The target was endoribonuclease YbeY from Myxococcota, possibly a single domain of it.

Target sequence: MRERGRGVGCAAMAVLISVEGLSRPAMRASDVRARGERMLQAMRLGDRELSILLCDDATIHALNRDYRHKDKPTDVLAFAMMEGEQSGHAPGVLGDVVISLDTAARQAREHARSLEAEVTTLLAHGVLHLLGLDHRDRTEERRMTARTDLLRAAAKPRRKGSRDRSGSP

Starting minibinder: MIKVKVSEINSVNLYLFAKKYGLTDEKKPEEIVDIEELKKAAEKKGEKRLVKRIEIFEKIIKQ

All structures and outcomes here were computed, not measured in an assay.

The first mutant combined the binder swaps N10→S and R53→E. N10, in a loop, had grazed target A80, M81 and D96, while R53, in helix 3, had a salt bridge to target E49. Introducing the pair gave a decline in predicted binding. No reliable pose emerged. Charge reversal near E49 may have hurt, but the two swaps could not be separated.

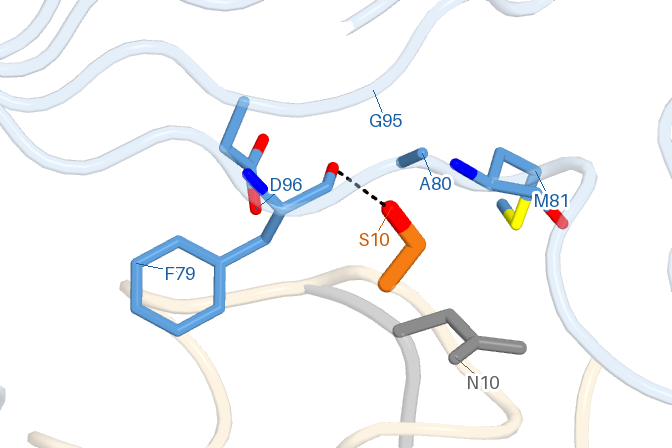
N10→S near target F79, A80, M81 and D96, with the old side chain gray, the new one orange and target residues blue. In every panel, a dashed line is a polar contact in that particular model; the text follows the consensus of the predictions, so the two can differ.

V6→M changed a binder loop residue that rested against target Y67. With this swap, recognition of the target was predicted to improve, and the mutant became the baseline. M6 made no lasting contact itself, but binder Y15 and P29 now met Y67, and P29 also reached target D66. This rearrangement may have outweighed losing the R53 bridge to target E49 and binder L16's contact with target L53.

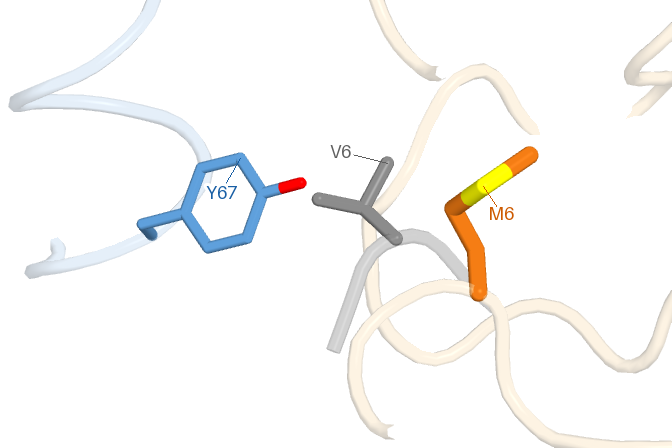
V6→M beside target Y67.

Y21→Q replaced a helix 1 residue with no persistent target contact. I read the prediction as a loss for binding. Q21 also stayed clear of the target. Elsewhere, binder P29 left target Y67 while new polar contacts appeared, including binder K20 with target E20. These changes did not readily explain the result.

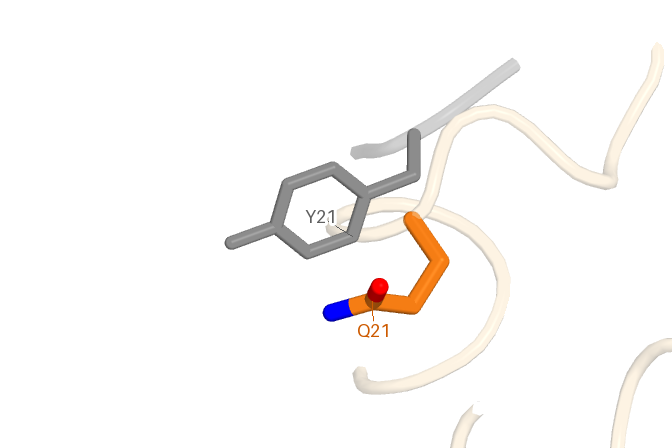
Y21→Q, with no target residue close enough to draw.

L16→F enlarged a binder helix 1 side chain that lay against target L63. For the complex, this was a strongly affinity-reducing change in the prediction. The mutant had no dependable pose, perhaps because a rigid ring fitted poorly in leucine's place.

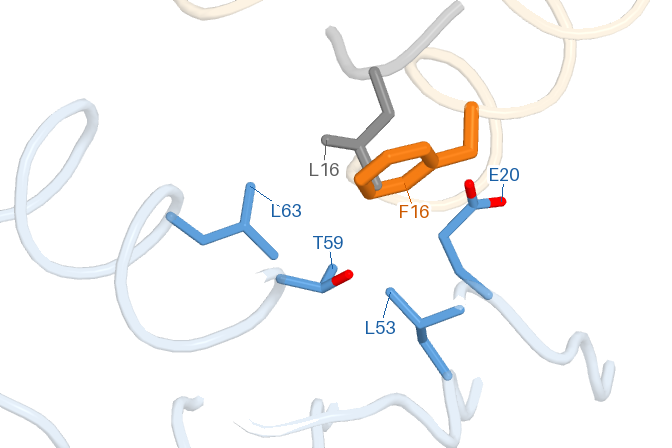
Binder L16→F near target E20, L53, T59 and L63.

V12→P altered a helix 1 residue that nestled against target L63, F79, D96 and V98, with a backbone hydrogen bond to D96. Once it was introduced, the binder was predicted to be neither appreciably tighter nor weaker, so the baseline stayed. P12 kept the packing but, lacking an amide hydrogen, gave up the bond. A compact nonpolar side chain, in a position near the helix start where proline is tolerated, apparently sufficed.

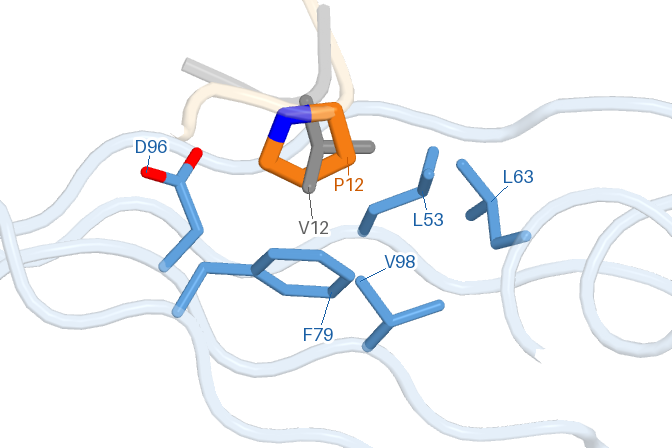
V12→P among target L53, L63, F79, D96 and V98.

S11→R lengthened a binder loop residue that only brushed target Y67 and D96. In our computational screen, it was predicted to weaken binding greatly. No credible pose was found. Although the acidic D96 was nearby, there may have been too little room for arginine.

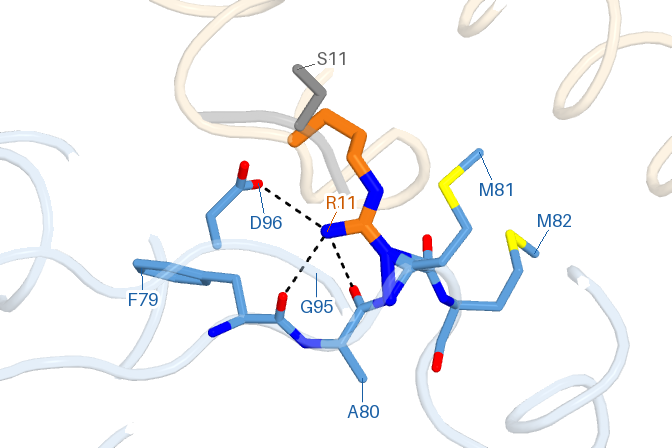
S11→R near target F79, A80, M81, M82 and D96.

The next mutant paired S11→K with V12→R. Binder S11 had skimmed target Y67 and D96, and V12 had sat against target L63, F79, D96 and V98, its backbone bonded to D96. Together the swaps brought a steep decline in predicted binding. The pose was again uncertain. Two long, charged side chains probably suited this largely nonpolar site badly, though neither could be blamed alone.

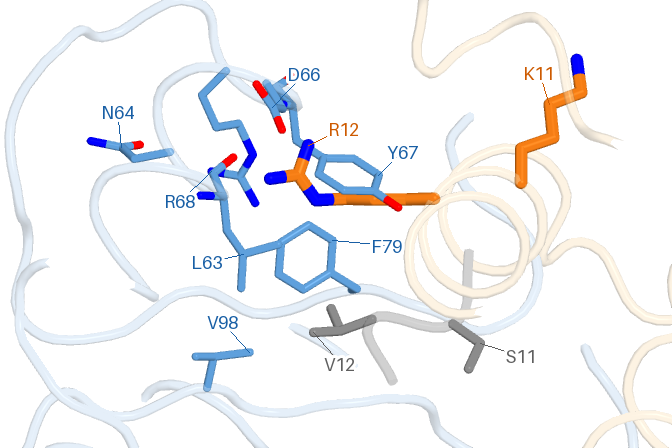
V12→R and S11→K laid onto the earlier design's pose, near target L63, D66, Y67, F79 and V98.

V12→P was then combined with K52→R. Binder V12 held the same patch of target L63, F79, D96 and V98, whereas K52, in helix 3, had no steady partner. With both swaps made, recognition was predicted to improve, and both entered the baseline. P12 preserved the packing and R52 formed a salt bridge with target E49, although binder N13 lost its hydrogen bond to target S51. Since V12→P alone had been neutral, the gain probably came from arginine reaching E49, at least alongside the proline.

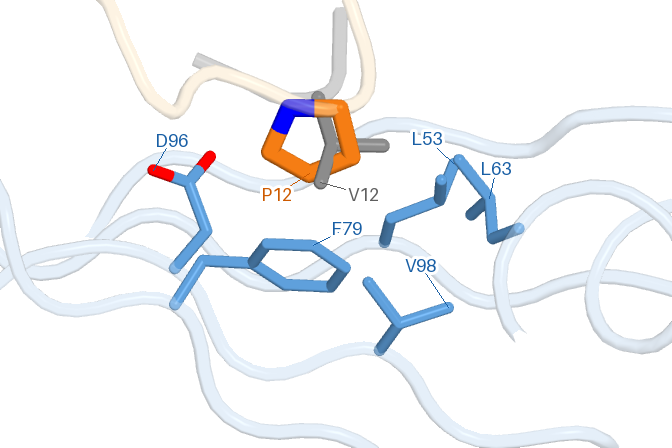
V12→P against target L53, L63, F79, D96 and V98.

R53→M removed the charge from a binder residue that now leaned on target M81 and formed a salt bridge with target D96. As I saw it, this was a major loss for predicted binding. No trustworthy pose remained. Methionine could supply a long nonpolar chain but no ion pair, which suggested that the charge mattered.

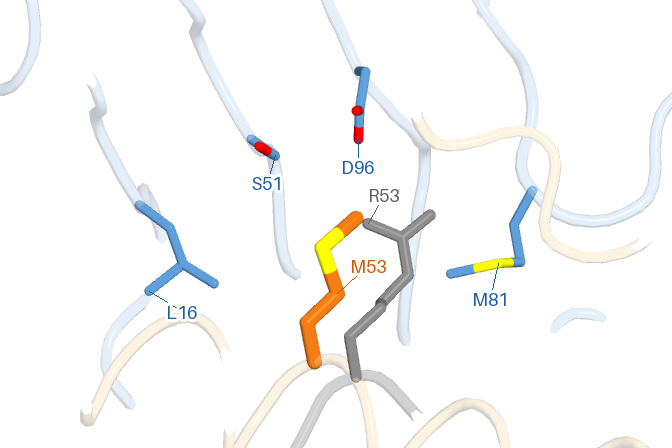
R53→M near target L16, S51, M81 and D96.

L16→K put a charge on the binder's helix 1, where leucine was touching target T59. The variant was computed to be sharply affinity-reducing. It settled into no convincing pose. Target E20 was close, but any attraction apparently failed to make up for losing leucine's nonpolar fit.

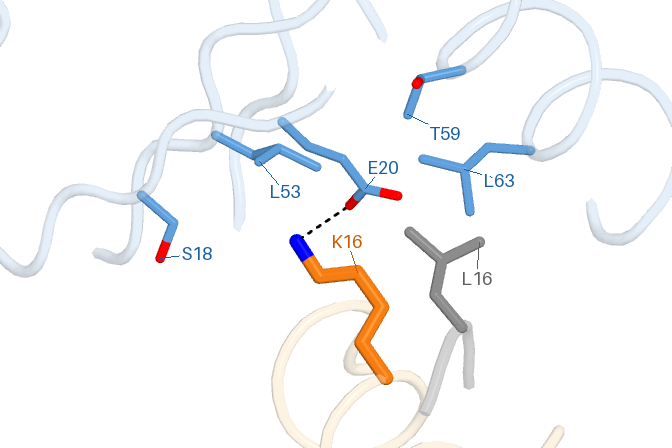
Binder L16→K near target S18, E20, L53, T59 and L63.

R53→Y placed an aromatic ring where the binder's arginine met target M81 and paired with target D96. Once it was in, the design became a much weaker binder by prediction. The pose shifted: Y53 lay against target L16, E49 and S51 and hydrogen-bonded to D96 and the G95 backbone. Meanwhile binder Y15 lost target D66, and binder R49 lost its bond to the target I17 backbone. The new neutral contacts seemed a poor substitute for the salt bridge and the original placement.

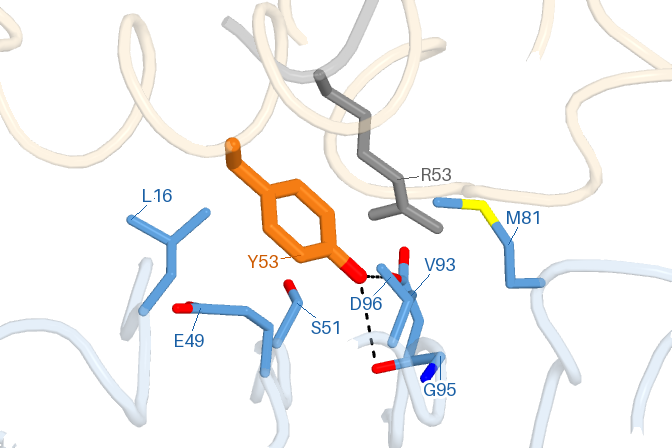
R53→Y among target L16, E49, S51, M81, G95 and D96.

N10→D made an acid of the binder loop residue that touched target F79 and hydrogen-bonded to the target A80 backbone. Our screen predicted weaker binding. D10 kept F79 but lacked the bond, and binder P29 left target Y67, even as the binder backbone at M6 and I9 bonded to it. A negative charge may have been unwelcome near target E83.

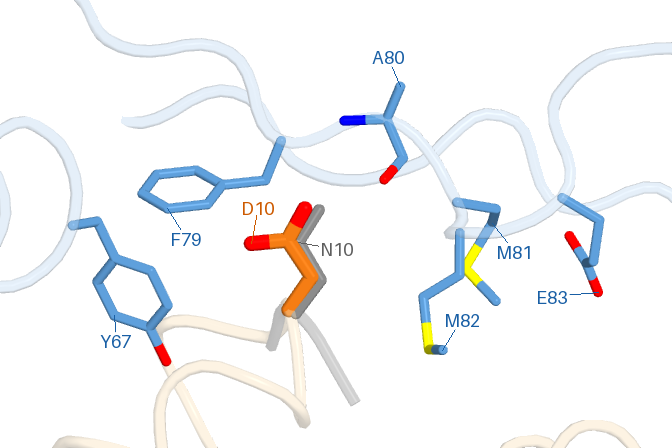
N10→D near target Y67, F79, A80 and E83.

L16→F was tried on the current baseline, where binder L16 touched target T59. Introducing it produced a large decline in predicted binding. F16 reached target E20, L53, T59 and L63, and binder R53 picked up target E49, S51 and V93. However, binder P29 lost target D66 and Y67, and R49 lost its bond to target I17. The ring seemed to gain its contacts by unsettling others.

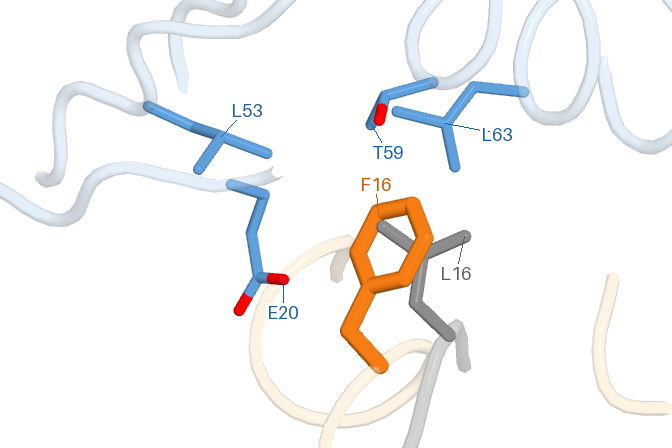
Binder L16→F among target E20, L53, T59 and L63.

Another mutant joined N10→D with N13→D. Binder N10 contacted target F79 and the A80 backbone, while N13, in helix 1, lightly touched target S18, L53 and D96. With these swaps, recognition was predicted to deteriorate severely. D10 kept both contacts this time, but D13 sat close to the like charge of target D96. N10→D alone had cost less, so that repulsion plausibly added to the damage.

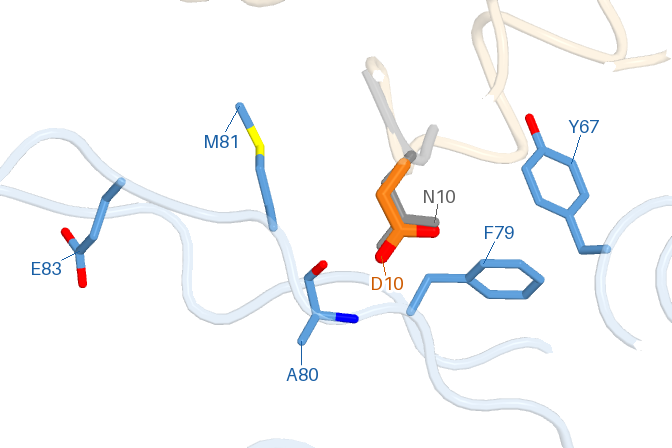
N10→D near target Y67, F79, A80, M81 and E83.

N13→S shortened the same binder residue, with its light contacts to target S18, L53 and D96. I took the computed result as a loss for binding. S13 only skirted D96, and binder R53 gained a hydrogen bond to target S51. Asparagine may have filled the space better, though the contacts offered little evidence.

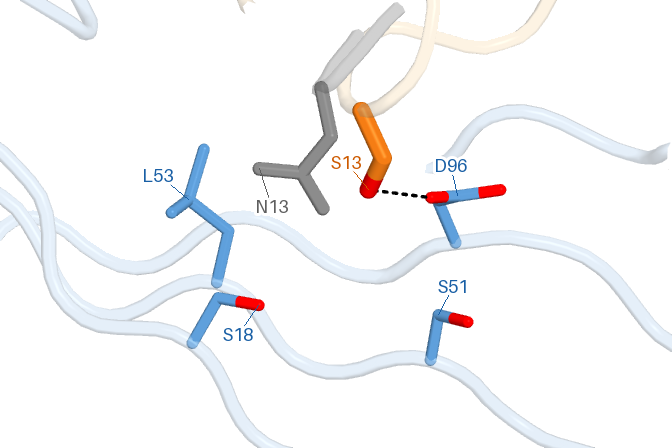
N13→S near target S18, S51, L53 and D96.

E26→K reversed the charge of a binder loop residue that had no regular target contact. For the complex, it was a predicted affinity-enhancing change, and it joined the baseline. K26 made no steady contact either, and the only addition was binder I60 meeting target A90. Longer-range attraction to the target's acidic residues was possible, but the contacts did not establish a cause.

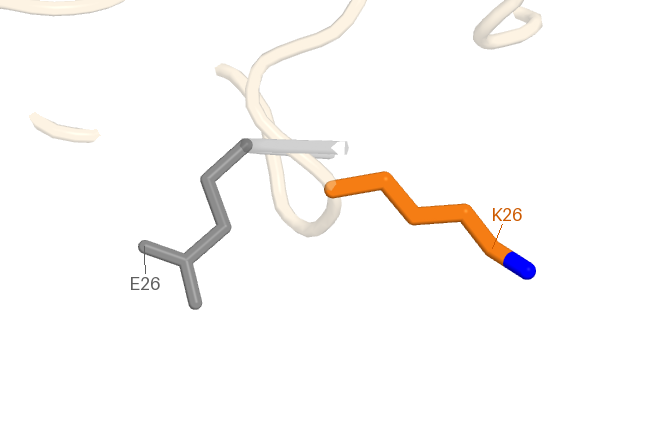
E26→K, with no target residue near enough to show.

L16→F was applied to this baseline, in which binder L16 rested on target T59 and L63. Once it was introduced, the design was modelled as a far weaker binder. F16 added target L53, and binder R53 again picked up target E49, S51 and V93. Binder K19 lost its salt bridge to target D66, along with an unfavorable approach to target R65, and R49 lost its bond to target I17. As before, the extra bulk appeared to disturb the surrounding fit.

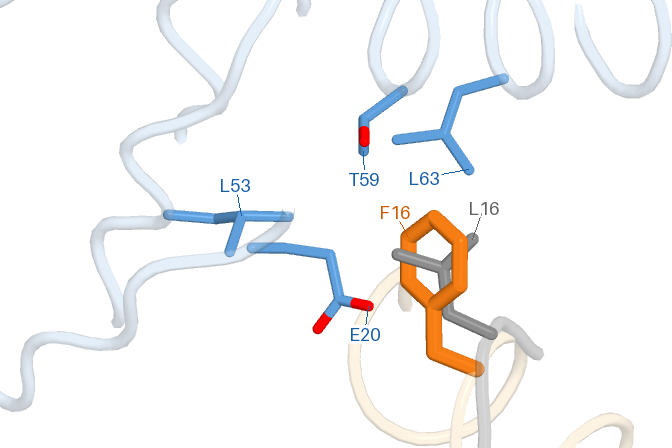
Binder L16→F beside target E20, L53, T59 and L63.

The best design carried V6→M, V12→P, E26→K and K52→R. It was predicted to bind far better than the starting design, with a confidently modelled interface.

Final sequence: MIKVKMSEINSPNLYLFAKKYGLTDKKKPEEIVDIEELKKAAEKKGEKRLVRRIEIFEKIIKQ

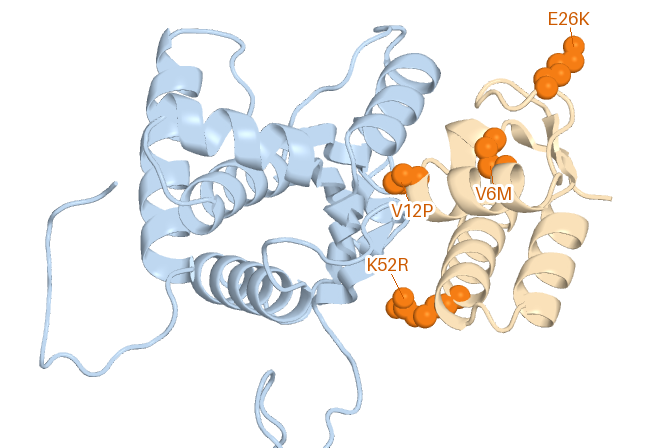
The final complex, with the target pale blue, the binder pale orange and side chains that differ from the start as orange spheres.

The predictions favored a compact nonpolar residue, valine or proline, at binder position 12 against target L63, F79 and V98, and leucine at 16 against target T59 and L63. Beside these, binder Y15 and P29 covered target D66 and Y67, with K19 pairing with D66. On helix 3, the predictions favored arginine at 52 and 53, facing target E49 and D96. Binder R49 bonded to the target I17 backbone, and the nonpolar I56 and I60 lay along target M81, M82, H89 and A90, though these three binder positions were never varied.

Neutral asparagines were preferred at binder positions 10 and 13, and a small serine at 11. Methionine at 6 and lysine at 26 appeared to help indirectly. The predictions argued against acids at 10 and 13, long basic side chains at 11 and probably 12, phenylalanine or lysine at 16, glutamine in place of Y21, and giving up the positive charge at 53.